# Side-chain swaps in a minibinder against nucleoside-triphosphatase CW700_07310

The binder covered a surface of nucleoside-triphosphatase CW700_07310, from Candidatus Bathyarchaeota, formed by the target's N-terminus, an exposed strand and the neighboring helices. The binder itself was a two-helix chain of 68 residues. All structures and outcomes reported here were model predictions, and none came from an experiment.

Target sequence: MPRILLTGLPGSGKSTVLLRVVERLRGEGLRIGGIITPEVRVGGRRVAFKVVDLHSGREGLLASVDRIGGPRVGRYRVDVKGFEEVALPALEYAERECDLICIDEIGRMELFSQAFRRRVEELFRSGKPLLAVVHRDYVRAYGRRGTLIRVTPENREDLVEVITSMIMGERRQREG

Starting binder: RRERERRRERRREKERLLREMTRFMRRMERISNRMERNGGSRRDREELERLEEDFQRFLRRFVRFKRQ

Predicted starting complex, target first:
């Protein structure tokens, strides 16, 4: 079963590749779950990150500049409990009910949650199909747990096609 | 006319590169799956390292192709 890990520089299109693959696979009838962590901007300035359950659309706070308390990453304070309240049920549902688990991102903010760290380890061992964005600082820890691909502006459209085909090819083999 | 031929050649080269990319990814997937089952033997780690190096060289070729 594929475990596909996307890395690359900020702005390379990692999240775009993941979301476009999700869109295409949903169009093919796959049930897709997991989490994404989109940025929140006010007046053009990035002030926070959400966590969103891909299945239900439930949202929570990952980090914000206005938060008091919690671990610090740059200008942001991480809401570990708020993140866990969305992410852990999302990942549990995805493992139980979905054809593909997506995680954007396995990164510094998210890994302040020890429960999330343990859950990611369990998912890697489970053999369930996985598509994840891995922050470049964590490539050494996670990059060999799957197929690691560096996303660049030059390859991102082609990666959407390749990744979609690999996941659909594996699904057909299981069903056939 | 000559430009149409160049566009066809470029499309074929792209298709070959995408097939090569898929083959790299599947080979790495097989090794990674074996490492999850057996705890990551020294032989598996060395094999994956060599394959990752080859894949990085391939990706640099792919970037050069796309920039043409």

Each design was made from, and compared with, the best binder so far, called the working design.

## 1. Met25Gln and Glu49Asp

Binder Met25 lay against target Thr147, Ile149, Val162 and Met166 and made a backbone hydrogen bond to Thr147, while binder Glu49 formed a salt bridge with target Arg144. Swapping them for glutamine and aspartate tended to worsen predicted binding, and the starting binder was kept. No reliable placement emerged. Glutamine may have suited that largely nonpolar patch poorly, but the swaps were not separated.

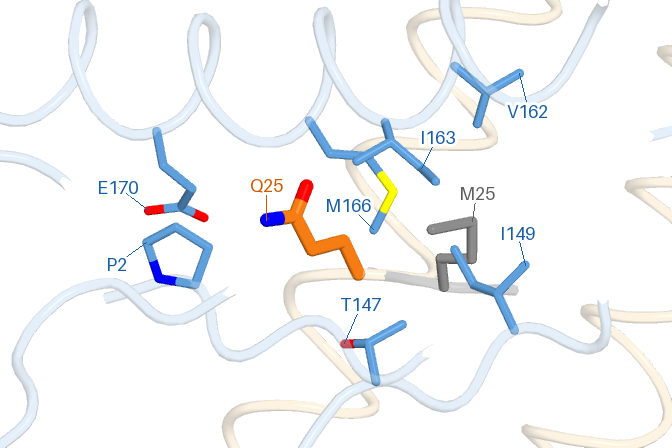
Met25Gln near target Thr147, Ile149, Val162 and Met166, with the old side chain gray, the new one orange and target residues blue. These views use one predicted model apiece and draw its polar contacts as dashes; only those that persist from model to model count as bonds in the text.

## 2. Arg26Phe and Glu49Gln

Binder Arg26 only grazed target Met166, and Glu49 paired with target Arg144. The binder bearing Arg26Phe and Glu49Gln was predicted to stick less well than the working design and was dropped. Its position on the target was uncertain. Both swaps removed a charge, and either could have been responsible.

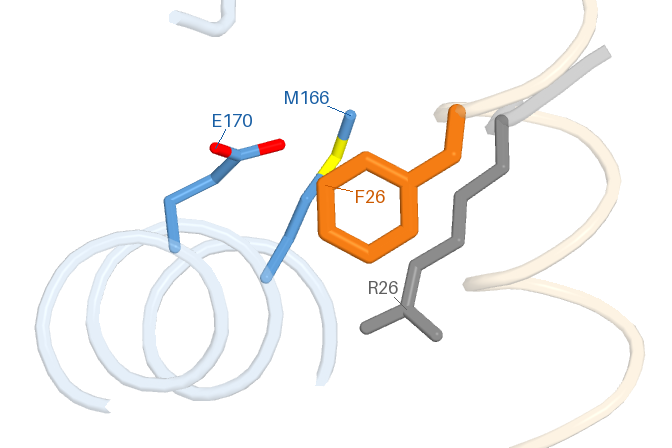
Arg26Phe beside target Met166 and Glu170.

## 3. Lys14Phe, Arg26Gln, Glu29Asp and Phe55His

Binder Lys14 formed a salt bridge with target Asp158, and Glu29 rested on target Met1 and Pro2, near the like charge of target Glu170. Binder Arg26 and Phe55 brushed target Met166 and Leu148, respectively. The prediction for the four swaps was reduced binding, so none was retained. Without a dependable model of the complex, the cause remained open.

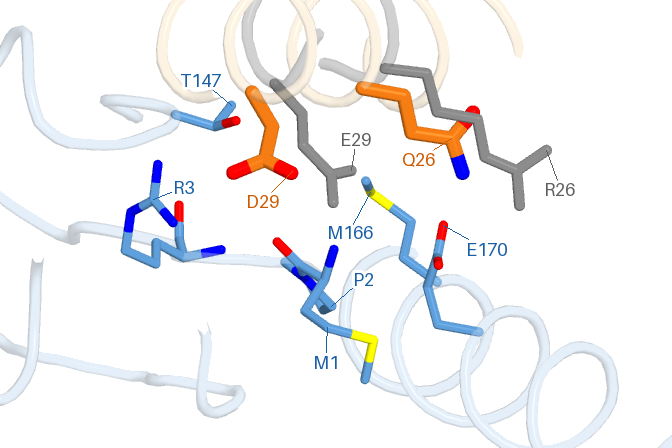
Glu29Asp and Arg26Gln, laid onto the earlier design's pose, near target Met1, Pro2, Arg3, Met166 and Glu170.

## 4. Leu48His

Binder Leu48, in the second helix, leaned on target Arg144. Histidine here tended to improve predicted binding, and this became the working design.

His48 kept that contact and added a hydrogen bond to the backbone of target Gly146, which leucine's side chain cannot make. The binder also shifted: its Arg26 bonded to target Gln173, while its Lys14 and Leu18 left target Asp158. The gain may have reflected the new seating as much as the added bond.

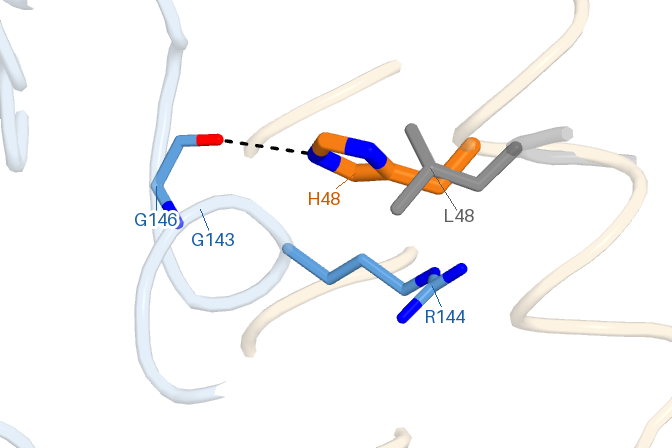
Leu48His beside target Gly143, Arg144 and Gly146.

## 5. Arg26Glu

Binder Arg26 now formed a salt bridge with target Glu170 as well as its hydrogen bond to target Gln173. With glutamate in its place, the binder was expected to hold less well, and arginine stayed. No trustworthy pose was found. The reversal probably replaced attraction to Glu170 with repulsion.

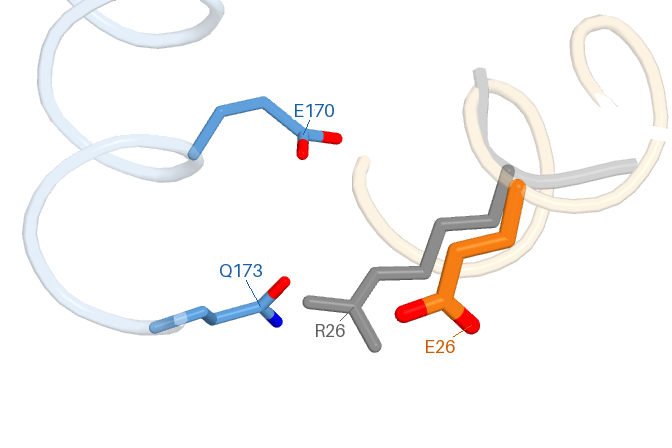
Arg26Glu near target Glu170 and Gln173.

## 6. Lys66Tyr

Binder Lys66, near the end of the second helix, lay on target Asp158 and formed a salt bridge with target Glu161. The computed effect of tyrosine was a large loss of binding, and the swap was discarded. The binder could not be placed with confidence, though a bulky, rigid ring may have fitted badly against this acidic stretch.

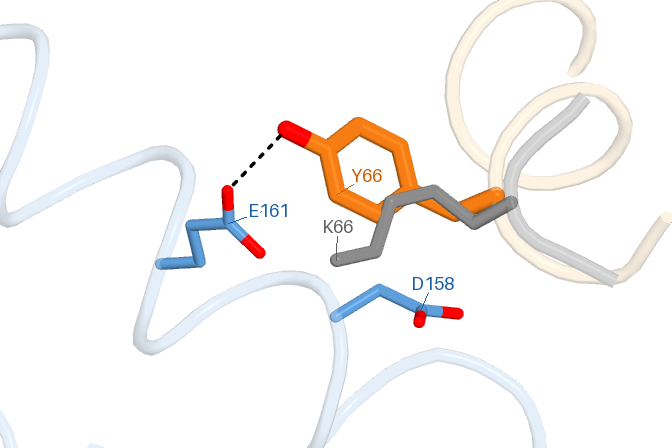
Lys66Tyr near target Asp158 and Glu161.

## 7. Glu36Met and Lys66Met

Binder Glu36 formed a salt bridge with target Arg145, and Lys66 still contacted target Asp158 and Glu161. Methionine at both positions tended to strengthen predicted binding, and both swaps were carried forward.

Met36 settled against target Phe124 and Arg145, and Met66 against target Glu161. Elsewhere, binder Glu29 gained a salt bridge with target Arg3, and binder Leu59 reached target Ile149. Nonpolar packing plausibly outweighed the lost ion pairs, since exposed salt bridges often contribute little, but neither swap could be credited alone.

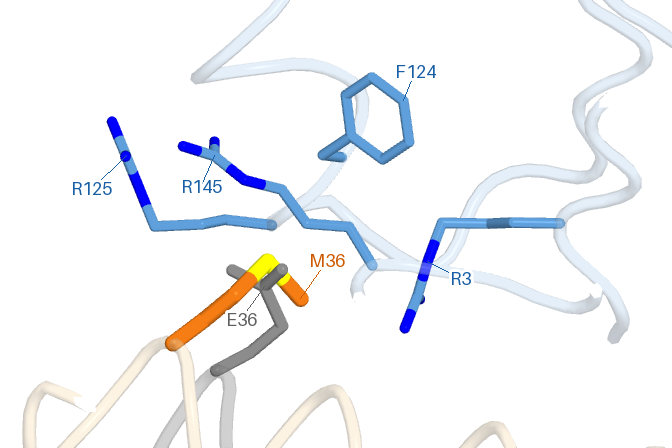
Glu36Met among target Arg3, Phe124, Arg125 and Arg145.

## 8. Glu29Tyr and Glu52Gln

Binder Glu29 paired with target Arg3 and hydrogen-bonded to the backbone of target Met1, whereas Glu52 scarcely reached target Leu148. The binder bearing Glu29Tyr and Glu52Gln was predicted to stick better and became the working design.

Tyr29 lay against target Arg3, and Gln52 packed on target Leu148 and hydrogen-bonded to its backbone. Binder Met25 and Met28 regained contact with target Thr147. An aromatic ring can rest favorably along arginine, and an amide can donate to backbone carbonyls, so either swap may have helped.

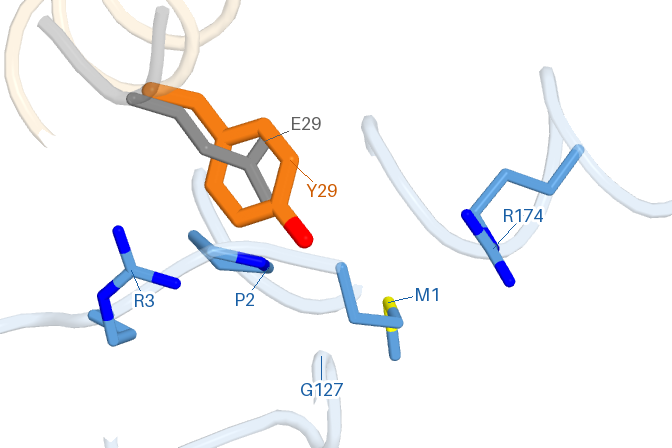
Glu29Tyr near target Met1, Pro2 and Arg3.

## 9. Arg45Val

Binder Arg45 touched target Arg144, placing like charges close together. Valine made essentially no difference to predicted binding and was not adopted. Val45 still touched Arg144, and binder Glu49 regained its salt bridge to that residue. The contacts did not explain why these apparent improvements brought no gain.

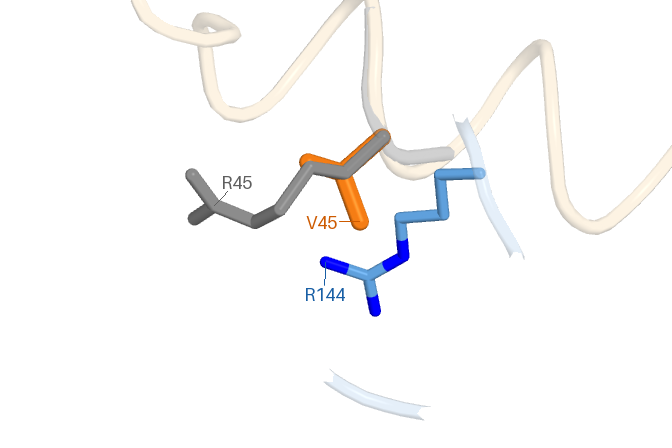
Arg45Val beside target Arg144.

## 10. Tyr29Phe and Phe55Asn

Binder Tyr29 rested on target Arg3, and Phe55 by now sat against target Thr147, Ile149 and Met166. Swapping them for phenylalanine and asparagine worsened predicted binding greatly, and the working design stood.

Phe29 contacted target Met1, Arg3 and Gly127, but Asn55 only skimmed target Thr147 and Leu148. Binder Ser32 and His48 also lost their bonds to the backbone of target Gly146. Uncovering the nonpolar patch seemed the likelier cause, although loss of the tyrosine hydroxyl could not be excluded.

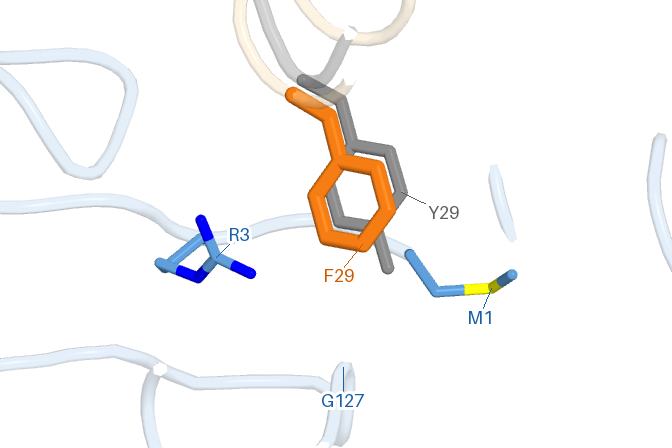
Tyr29Phe near target Met1, Arg3 and Gly127.

## 11. Met28Gln, Ser32Thr, Phe55Tyr and Val63Ala

Binder Met28 touched target Thr147, Phe55 covered its nonpolar patch, and Val63 touched target Asp158. Binder Ser32 lay on target Arg145 and bonded to the backbone of target Arg144 and Gly146. The binder with all four swaps was expected to stick far less well and was set aside. It had no well-defined pose. Added polarity at 28 and 55, crowding at 32 or lost packing at 63 could each have contributed.

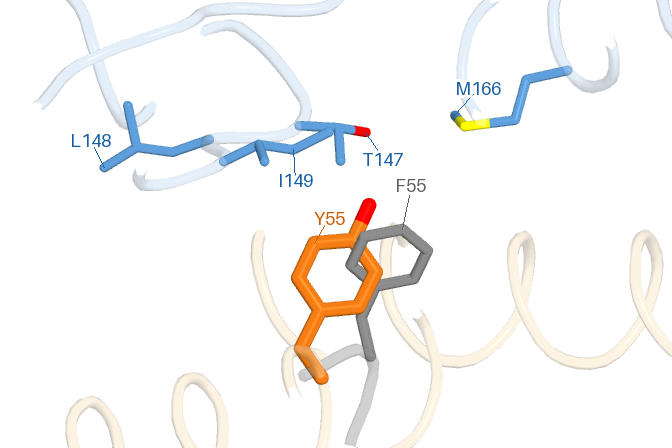
Phe55Tyr near target Thr147, Leu148, Ile149 and Met166.

## 12. Ser32Glu, Asn33Gln, His48Trp and Gln56Met

Binder Ser32 and His48 hydrogen-bonded to the backbone of target Arg144 and Gly146, Asn33 to target Arg3, and Gln56 to the backbone of target Leu148. The prediction for these swaps was sharply reduced binding, and none was kept.

The binder adopted a different pose. Glu32 paired with target Arg150, Trp48 met target Thr152 and Glu154, Met56 touched target Glu154, and Gln33 had no stable partner. The larger side chains may have been unable to fit the original site.

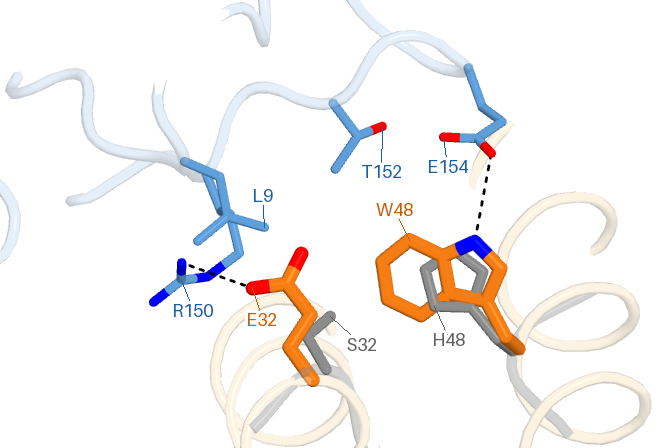
Ser32Glu and His48Trp, with the old binder laid onto the new pose, near target Leu9, Arg150, Thr152 and Glu154.

## 13. Met21Phe, His48Ile, Glu49Asp and Met66Ala

Binder Met21 touched target Met166, His48 held the backbone of target Arg144 and Gly146, Glu49 had no steady partner, and Met66 lay on target Asp158, Glu161 and Val162. Together, the four swaps tended to improve predicted binding, and all entered the working design.

Phe21 spread across target Thr147, Met166 and Glu170. Ile48 packed on target Arg144 without histidine's hydrogen bonds, Asp49 formed a salt bridge with the same arginine, and Ala66 retained only faint contacts. Broader aromatic packing and the ion pair were plausible contributors, though neither was isolated. Glu49Asp had also appeared in design 1, so it was evidently not harmful in every setting.

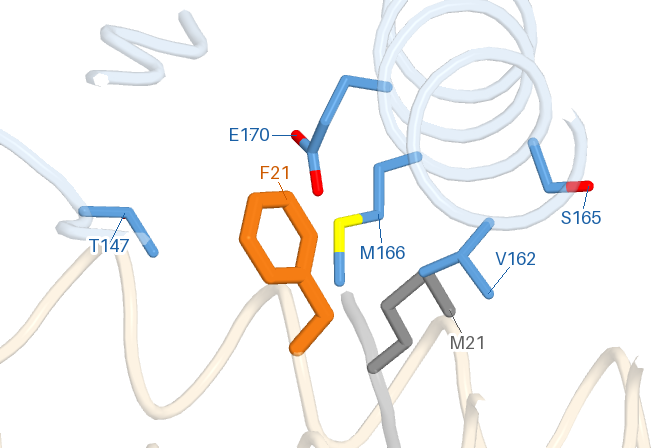
Met21Phe near target Thr147, Met166 and Glu170.

## 14. Met25His and Ala66Met

Binder Met25 now rested on target Met1, Pro2 and Glu170, and Ala66 lightly touched target Asp158, Glu161 and Val162. The binder bearing Met25His and Ala66Met was predicted to stick about as well as the working design, which was retained.

His25 hydrogen-bonded to target Thr147 and the backbone of target Met1 and Arg3, and Met66 packed on target Asp158 and Glu161. Binder Thr22 lost its hold on target Glu170, so gains and losses may have cancelled.

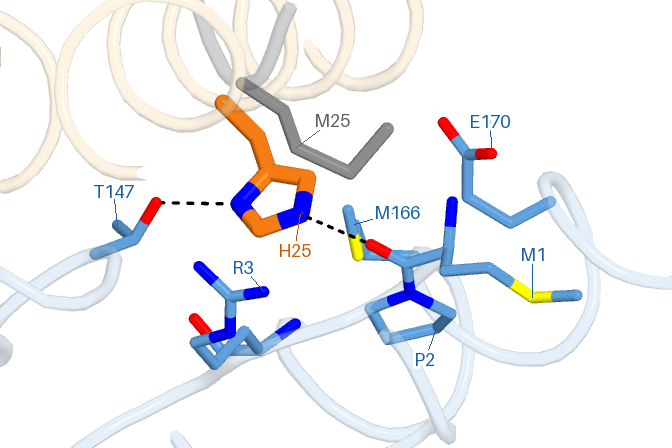
Met25His among target Met1, Pro2, Arg3, Thr147 and Met166.

## 15. Met25His and Ile48His

Binder Met25 again started against target Met1, Pro2 and Glu170, with Ile48 against target Arg144. Histidine at both positions left computed binding about level, and neither swap was adopted.

His25 made the same hydrogen bonds as in design 14, and His48 bonded to the backbone of target Arg144, while binder Ser32 lost its bond to target Arg3. The new polar contacts may merely have repaid the cost of shedding water.

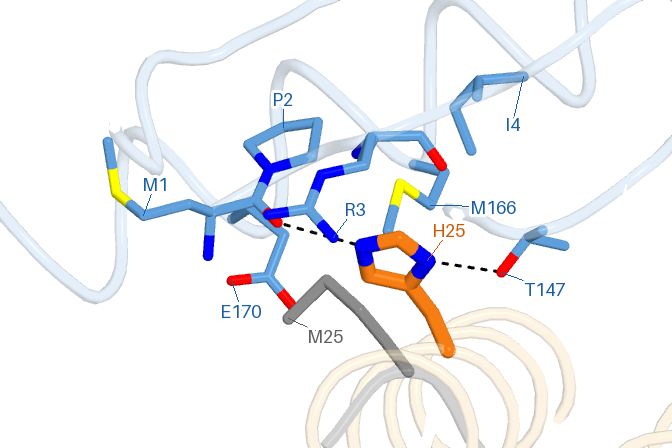
Met25His near target Met1, Pro2, Arg3 and Thr147.

## The resulting binder and the target's preferences

Design 13 was the best overall, with a confidently modelled interface and far better predicted binding than the start. It carried Met21Phe, Glu29Tyr, Glu36Met, Leu48Ile, Glu49Asp, Glu52Gln and Lys66Ala.

Final binder: RRERERRRERRREKERLLREFTRFMRRMYRISNRMMRNGGSRRDREEIDRLQEDFQRFLRRFVRFARQ

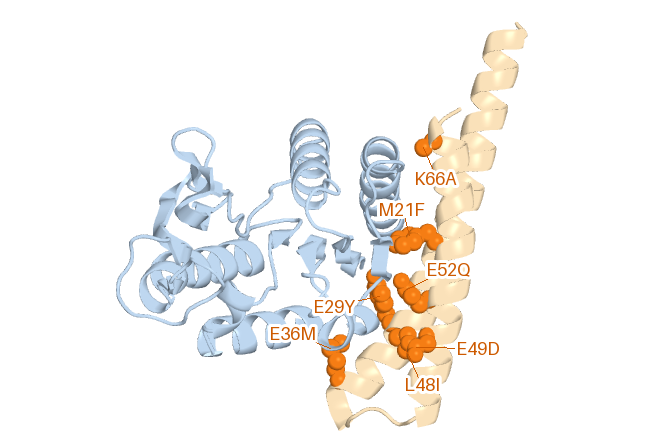
The whole final complex, with the target pale blue, the binder pale orange and side chains that differ from the start as orange spheres.

The predictions favored nonpolar cover over target Thr147, Ile149, Val162 and Met166, supplied by binder Phe21, Met28, Phe55, Leu59 and Phe62. They also favored tyrosine at binder position 29 against target Arg3, methionine at 36 against target Phe124 and Arg145, and amides at 52 and 56 for the backbone of target Leu148. Target Arg144 was well served by isoleucine or histidine at 48 with aspartate at 49, while binder Ser32 and Asn33 bonded to target Arg3. Most of these preferences were inferred from combined swaps.

The predictions most clearly disfavored glutamate at binder position 26, near target Glu170, and tyrosine at 66, where methionine and alanine were tolerated. Every design that made Phe55 more polar or enlarged Ser32 also fared worse, though always alongside other swaps. Extra hydrogen bonds from position 25 and removal of the charge at 45 brought no predicted benefit.